Designing a nanobody against acylphosphatase

The target is acylphosphatase, a small enzyme that hydrolyses acyl phosphates. The site is one face of a helix and the loops beside it.

Target sequence: MVCHYLVKGRVQGVGFRWFVHREASAIGLHGWVRNTDDGEVEVVAAGEAEDLAELKEALRKGSRGSRVDAVVEHELVESEGEGLGPFQIEGAW

Starting nanobody (VHH) sequence: EVQLVESGGGLVQAGGSLRLFCAASGFTFAFDIMAWLRQAPGKRREWVAMIYYDGFPSYADSVKDRFTISRDNAKNTVSLQMNSLKPEDTAIYFCAALLINLDGGDIEEKHWGQGTQVTVSS

Folding the sequences together gives this model.
Amino acid sequence: MVCHYLVKGRVQGVGFRWFVHREASAIGLHGWVRNTDDGEVEVVAAGEAEDLAELKEALRKGSRGSRVDAVVEHELVESEGEGLGPFQIEGAW
Amino acid sequence: EVQLVESGGGLVQAGGSLRLFCAASGFTFAFDIMAWLRQAPGKRREWVAMIYYDGFPSYADSVKDRFTISRDNAKNTVSLQMNSLKPEDTAIYFCAALLINLDGGDIEEKHWGQGTQVTVSS
Repeated sequence: MVCHYLVKGRVQGVGFRWFVHREASAIGLHGWVRNTDDGEVEVVAAGEAEDLAELKEALRKGSRGSRVDAVVEHELVESEGEGLGPFQIEGAW
Repeated sequence: EVQLVESGGGLVQAGGSLRLFCAASGFTFAFDIMAWLRQAPGKRREWVAMIYYDGFPSYADSVKDRFTISRDNAKNTVSLQMNSLKPEDTAIYFCAALLINLDGGDIEEKHWGQGTQVTVSS
């Protein structure tokens, strides 16, 4: 199962991508997280439905300094999950 | 002033091992994340390994199972054990640390070392 998430709120510059990377990696999900130009955080994750549900709850909670206003979820087709490796964090360093 | 100082680099034959160390000074609290990055000649700097405050590590695919990152939060140090070294591992290795400053600013504060050379000969 592959899902796309768009996280809205005060979610950039507050360690949110690191929080997502840590949570998704601990769960064992494949995919990635990045900051968008619009001040949001974008996540693509592939794994079992239960694991993705766990990630979604973590996204809604957010990192310590963040304020999550919305998590917009869309299920992707399985082919869009092909080639995803172990969970990655873009633009971190 | 925060400073990161790397050590342990050098020349080693392929198949060999090295252990890199990085110590922070000018800061008394543990960093939220510590990491090693590397830059090979003519290439972009790439992350190699990172480790969270609680000890959870993450590795680049190219070094997984050969490199081990560890940290000592009391000493504000991070190390990288590098085994089964290949000529492709030749690079300047940089220590990095991240402090997520939530006090009024909510700012990701990054610190970099000056780098240590690792050369792997065949």

Numbering runs sequentially along each chain and follows no antibody scheme. At the start, binder I33, M50, Y52 and L98 surround W18 on the target helix, while binder I33, A35, L37, A96 and W112 gather around the target's terminal W93. Salt bridges join binder D54 to target R22 and binder E108 to target R17.

All structures and binding outcomes here come from computed models, not measurements. Each variant is made from the working design, the best so far, and its mutations are dropped unless noted as kept.

1. Is I100→F good or bad news for binding? Prediction: neither, it fares about the same. In CDR3, I100 rests against target G15, whereas phenylalanine meets target W18. The pose shifts and binder E108 loses its salt bridge to target R17, so gains and losses may cancel.

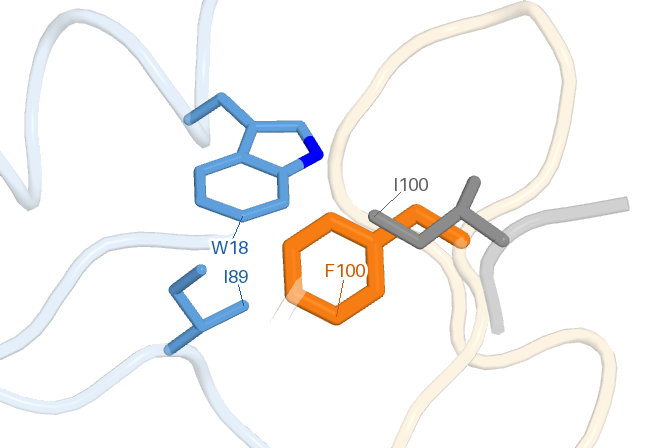
I100→F near target W18 and I89, with the old binder laid onto the new pose, the old side chain gray, the new one orange and target residues blue. Throughout, dashed lines are the polar contacts of just the one model drawn; the text counts only contacts that most of the models share.

2. In short, what is the expected effect of I107→R? Prediction: enhanced binding. This CDR3 position goes from grazing target G13 to forming a backbone-to-backbone hydrogen bond with it. The bond does not use the side chain, so arginine may help by changing how the loop sits. R107 is kept.

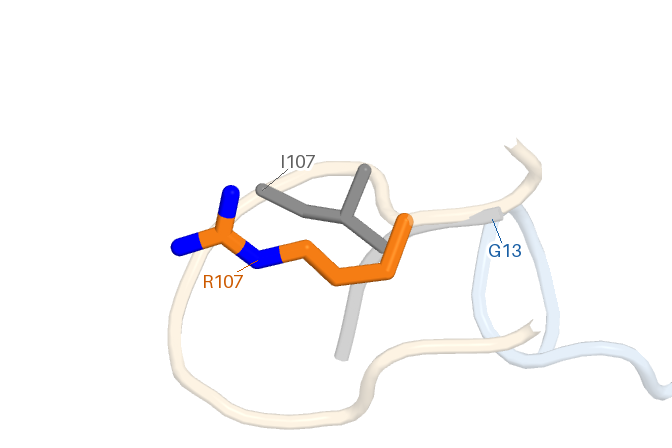
I107→R beside target G13.

3. How does L102→E affect the modelled favourability of binding? Prediction: it goes down. CDR3's L102 lies against target V14, R64 and G65, but glutamate only brushes R64. A nearby positive charge apparently cannot make up for the lost nonpolar packing.

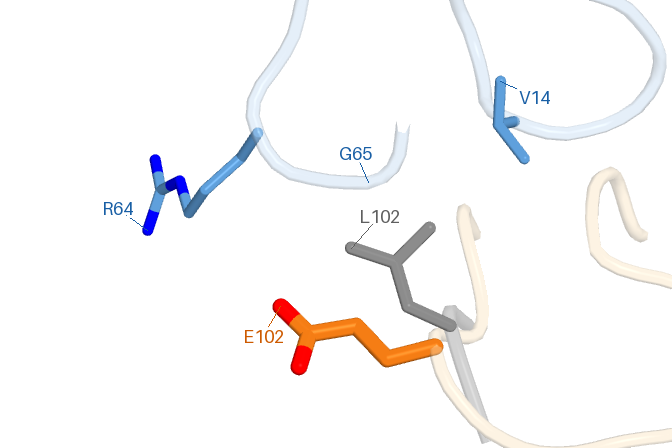
L102→E with target V14, R64 and G65.

4. Is A97→H expected to out-bind the working design? Prediction: no, it falls short. A97, at the base of CDR3, hardly reaches target W93, and histidine finds no lasting contact. The pose shifts, with binder M50 and Y52 losing their packing against target W18. The larger residue may disturb the loop's footing.

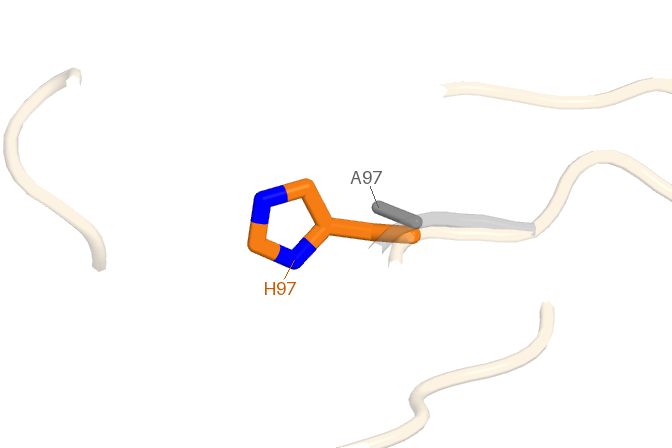
A97→H, with the old binder laid onto the new pose and no target residue near enough to draw.

5. What should F56→T + L98→I do to complex formation? Prediction: disfavour it. In CDR2, the F56 ring spans target R22, S25 and A26, while threonine reaches only R22. In CDR3, I98 retains both target tryptophans, but binder L102 leaves target R64 and G65. Either mutation could be responsible.

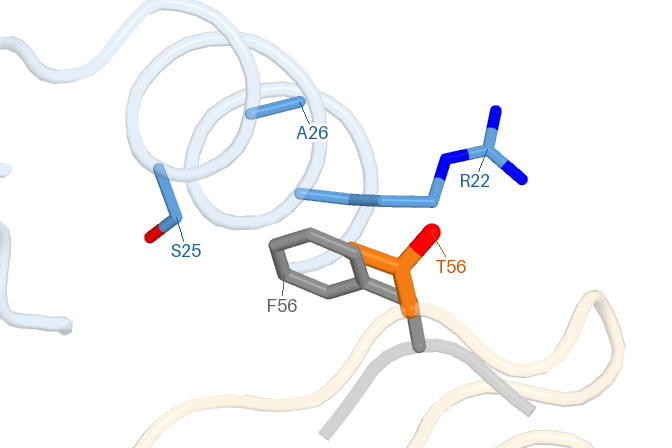
F56→T with target R22, S25 and A26.

6. Which is modelled to bind more tightly, I33→F or the working design? Prediction: the working design. This CDR1 position touches target W18 and W93 either way, though binder L102 loses target V14. An aromatic ring may be too bulky to sit comfortably beside the two tryptophans.

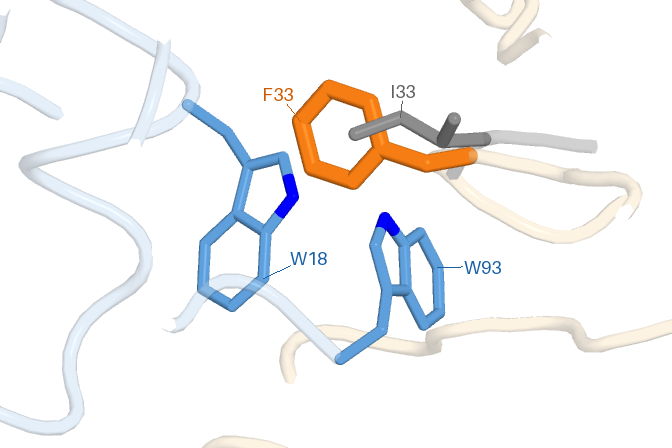
I33→F with target W18 and W93.

7. Is K110→L good or bad news for binding? Prediction: bad news, binding suffers. CDR3's K110 hydrogen-bonds to the backbone of target G91 and A92, which a leucine side chain cannot do. Leucine leans on target W93 instead, while binder I33 and L98 lose that ring. The new packing seems a poor exchange.

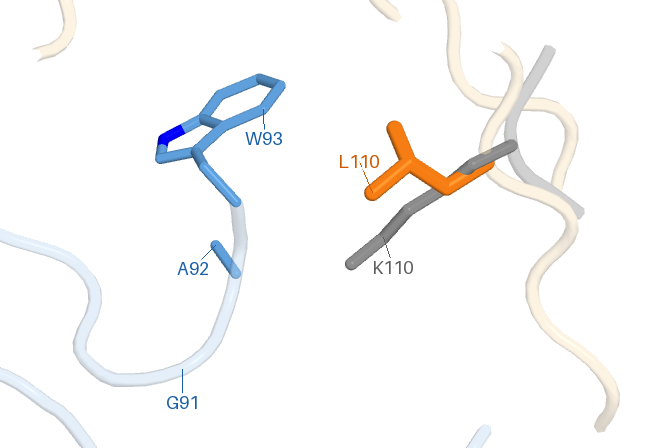
K110→L with target G91, A92 and W93.

8. Briefly, what is the expected effect of L98→V + E108→M? Prediction: diminished binding. In CDR3, the shorter V98 keeps target W93 but loses W18. Binder M108 reaches W18, yet gives up glutamate's packing against target G13 and G15, its hydrogen bond to the G15 backbone and its salt bridge with R17. Binder L102 also loses its packing. The cost cannot be assigned to one mutation.

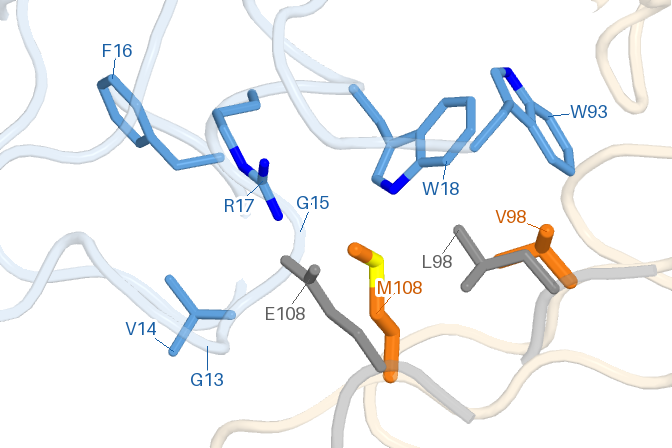
L98→V + E108→M with target G13 through W18, and W93.

9. How does the computed favourability of binding respond to L98→F + R107→H? Prediction: it drops. Binder F98 still meets both target tryptophans, but H107 lacks the backbone bond to target G13, and binder I33 and A96 come away from target W93. Crowding, the lost bond or both could explain this.

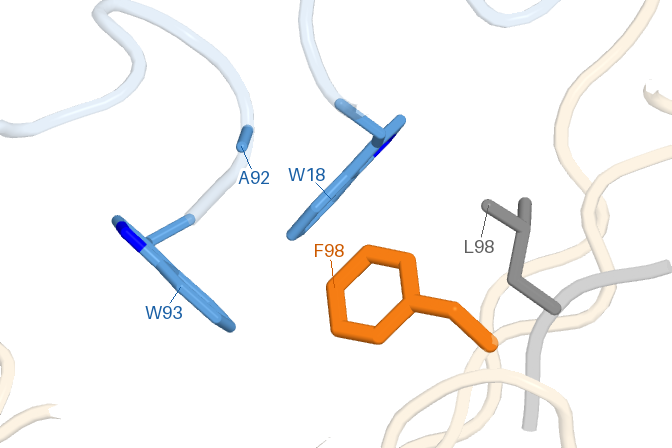
L98→F with target W18, A92 and W93.

10. Can Y52→V out-bind the working design in the model? Prediction: no, it does worse. CDR2's Y52 nestles against target W18, H21 and R22, hydrogen-bonding to H21 and the W18 backbone. Valine, short and without a hydroxyl, only skims H21. The pose shifts, suggesting that tyrosine anchors the binder on the helix.

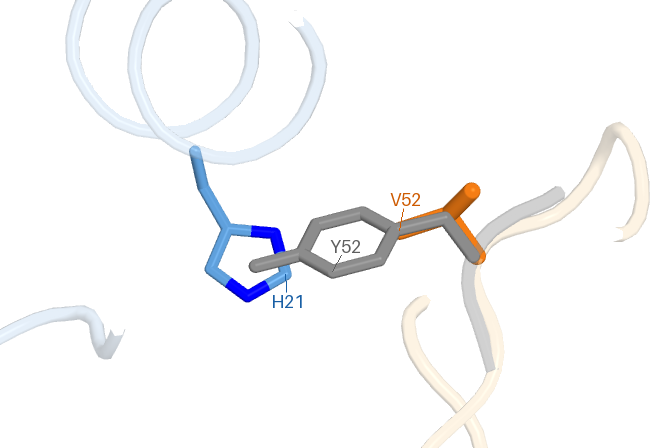
Y52→V near target H21, with the old binder laid onto the new pose.

11. What should L102→D do to complex formation? Prediction: disfavour it. Aspartate keeps contact with target R64 and forms a salt bridge to it, but loses target V14 and G65. Both acidic replacements thus trail leucine, whose broader packing may be worth more than a charge pair that must compete with water.

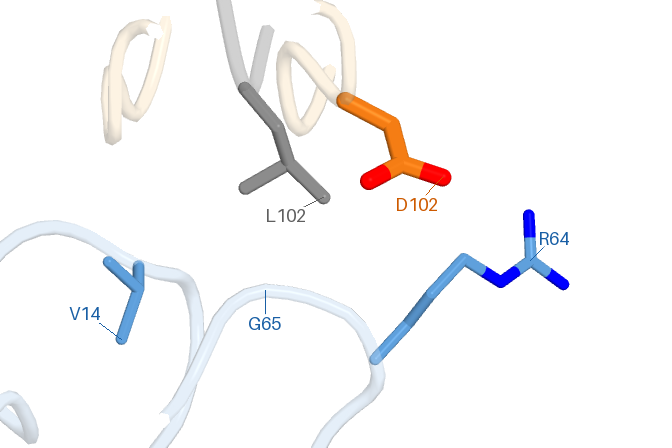
L102→D with target V14, R64 and G65.

12. Of S58→R and the working design, which is expected to hold the target more tightly? Prediction: the working design. CDR2's S58 scarcely meets target H21, whereas arginine lies along target H21 and S25 and hydrogen-bonds to S25. These gains do not explain the result. Binder L98 loses target W93, which may matter more.

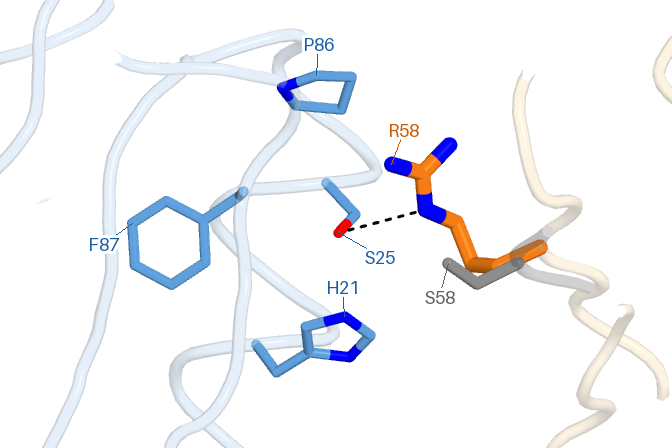
S58→R with target H21, S25, P86 and F87.

13. Is F56→Y + A97→D good or bad news for binding? Prediction: bad news, binding suffers greatly. Beforehand, binder F56 covers target R22, S25 and A26, and binder A97 grazes target W93. The variant cannot be placed reliably, so its contacts are unknown. A charge at the base of CDR3 may be disruptive, but the added hydroxyl at 56 cannot be ruled out.

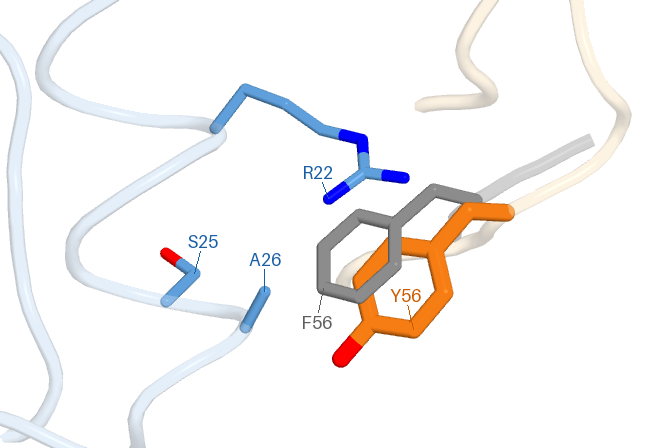
F56→Y laid onto the earlier design's pose, with target R22, S25 and A26.

14. What effect is expected from Y52→N? Prediction: weaker binding. No dependable pose emerges. Asparagine can form hydrogen bonds but, like valine, probably lacks the reach and ring surface that tyrosine offers target W18, H21 and R22.

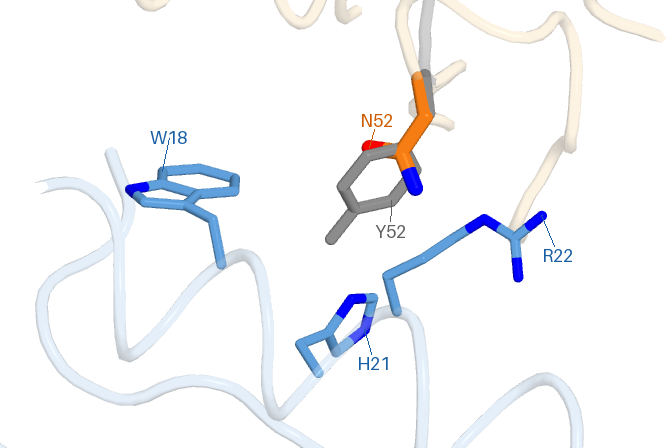
Y52→N laid onto the earlier design's pose, with target W18, H21 and R22.

15. What happens to the modelled favourability of binding with Y52→R + G105→D? Prediction: it falls sharply. Binder Y52 grips the helix, while G105 in CDR3 has no consistent contact, and the variant's placement is too uncertain to compare. Arginine might repel target R22, and aspartate might restrict the loop, but their effects are not separated.

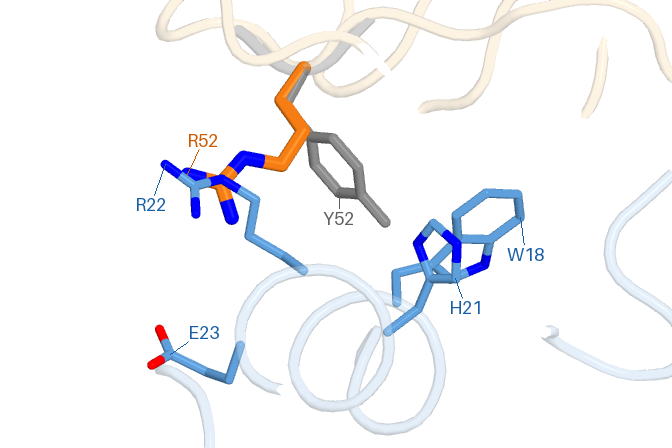
Y52→R laid onto the earlier design's pose, with target W18, H21, R22 and E23.

16. Is I33→V expected to out-bind the working design? Prediction: yes, it is. Valine touches target W18 and W93 just as isoleucine does, so the contacts alone give no reason. Taken with the phenylalanine result, this suggests that a compact side chain fits the space best. V33 is kept alongside R107.

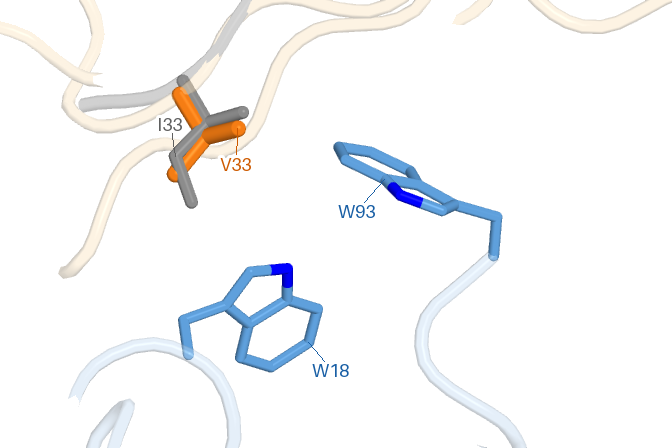
I33→V with target W18 and W93.

17. What should D106→G + K110→Y do to complex formation? Prediction: strongly favour it. In CDR3, D106 has no stable contact, while glycine lightly touches target G13, V14, G15 and G65. Binder Y110 trades lysine's bond to the target A92 backbone for a hydrogen bond to target W18 and packing against W93. Binder G105 gains a backbone hydrogen bond to target R10, and binder E108 gains one to the target G13 backbone. Glycine may let the loop settle closer while tyrosine links the tryptophans, but neither is tested alone. Both are kept.

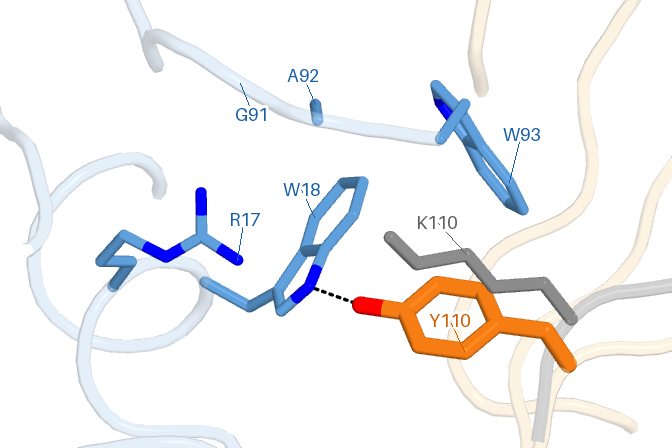
K110→Y with target R17, W18, G91, A92 and W93.

18. Which is computed to bind more tightly, D32→N or the working design? Prediction: the working design. Neither residue at this CDR1 position stays in touch with the target, so the contacts leave the result unexplained.

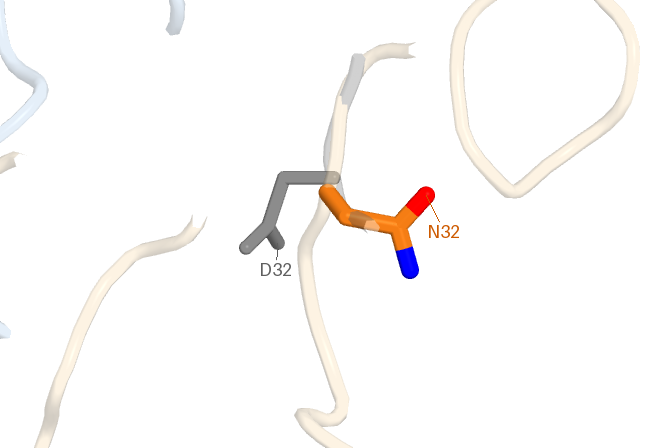
D32→N, with no target residue near enough to draw.

19. Is L98→Y good or bad news for binding? Prediction: bad news, and by a wide margin. Tyrosine still meets target W18 and W93, but binder W47 loses W93, and hydrogen bonds vanish from binder G105 to target R10 and from binder E108 to target G15. The larger ring may push CDR3 out of position.

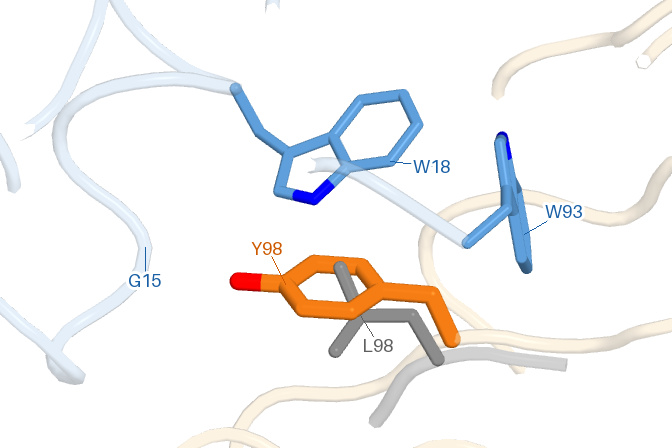
L98→Y with target G15, W18 and W93.

The best design overall carries I33→V + D106→G + I107→R + K110→Y. It is predicted to bind far better than the start, and its interface is modelled with confidence.

Final sequence: EVQLVESGGGLVQAGGSLRLFCAASGFTFAFDVMAWLRQAPGKRREWVAMIYYDGFPSYADSVKDRFTISRDNAKNTVSLQMNSLKPEDTAIYFCAALLINLDGGGREEYHWGQGTQVTVSS

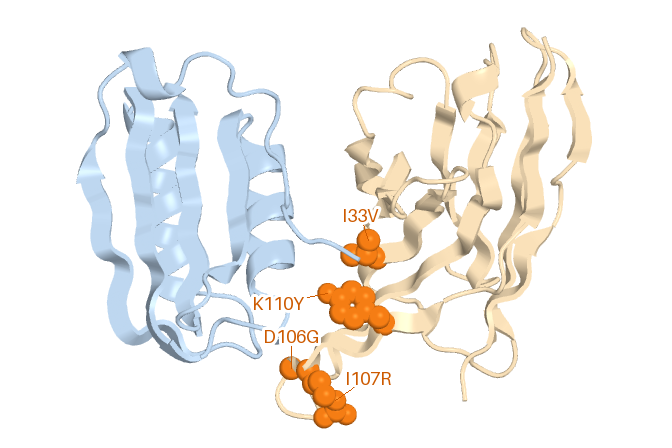
The whole final complex, with the target pale blue, the binder pale orange and side chains that differ from the start as orange spheres.

What does this target want from a binder? The predictions favour a close-fitting, mostly nonpolar cradle for target W18 and W93. Binder V33, L98 and Y110 each reach both rings, with M50 against W18 and A35, L37, W47, A96 and W112 around W93. Position 33 does best small and aliphatic, and 98 as leucine. At 110, tyrosine supplies both packing and a hydrogen bond, though its benefit is seen only together with G106.

Along the helix, the predictions favour binder Y52 for its ring and hydroxyl, with F56 against target R22 and S25 and an acidic D54 paired with R22. At the target loops, they favour a nonpolar binder L102 beside target R64, and a CDR3 that lets G105 hydrogen-bond to target R10 and binder E108 to the backbone of target G13 to G15.

They argue against aromatic bulk at binder 33 or 98, larger residues at 97, acids at 102, arginine at 58, leucine at 110, asparagine at 32 and replacing Y52. An added salt bridge or hydrogen bond should always be weighed against the packing lost with it.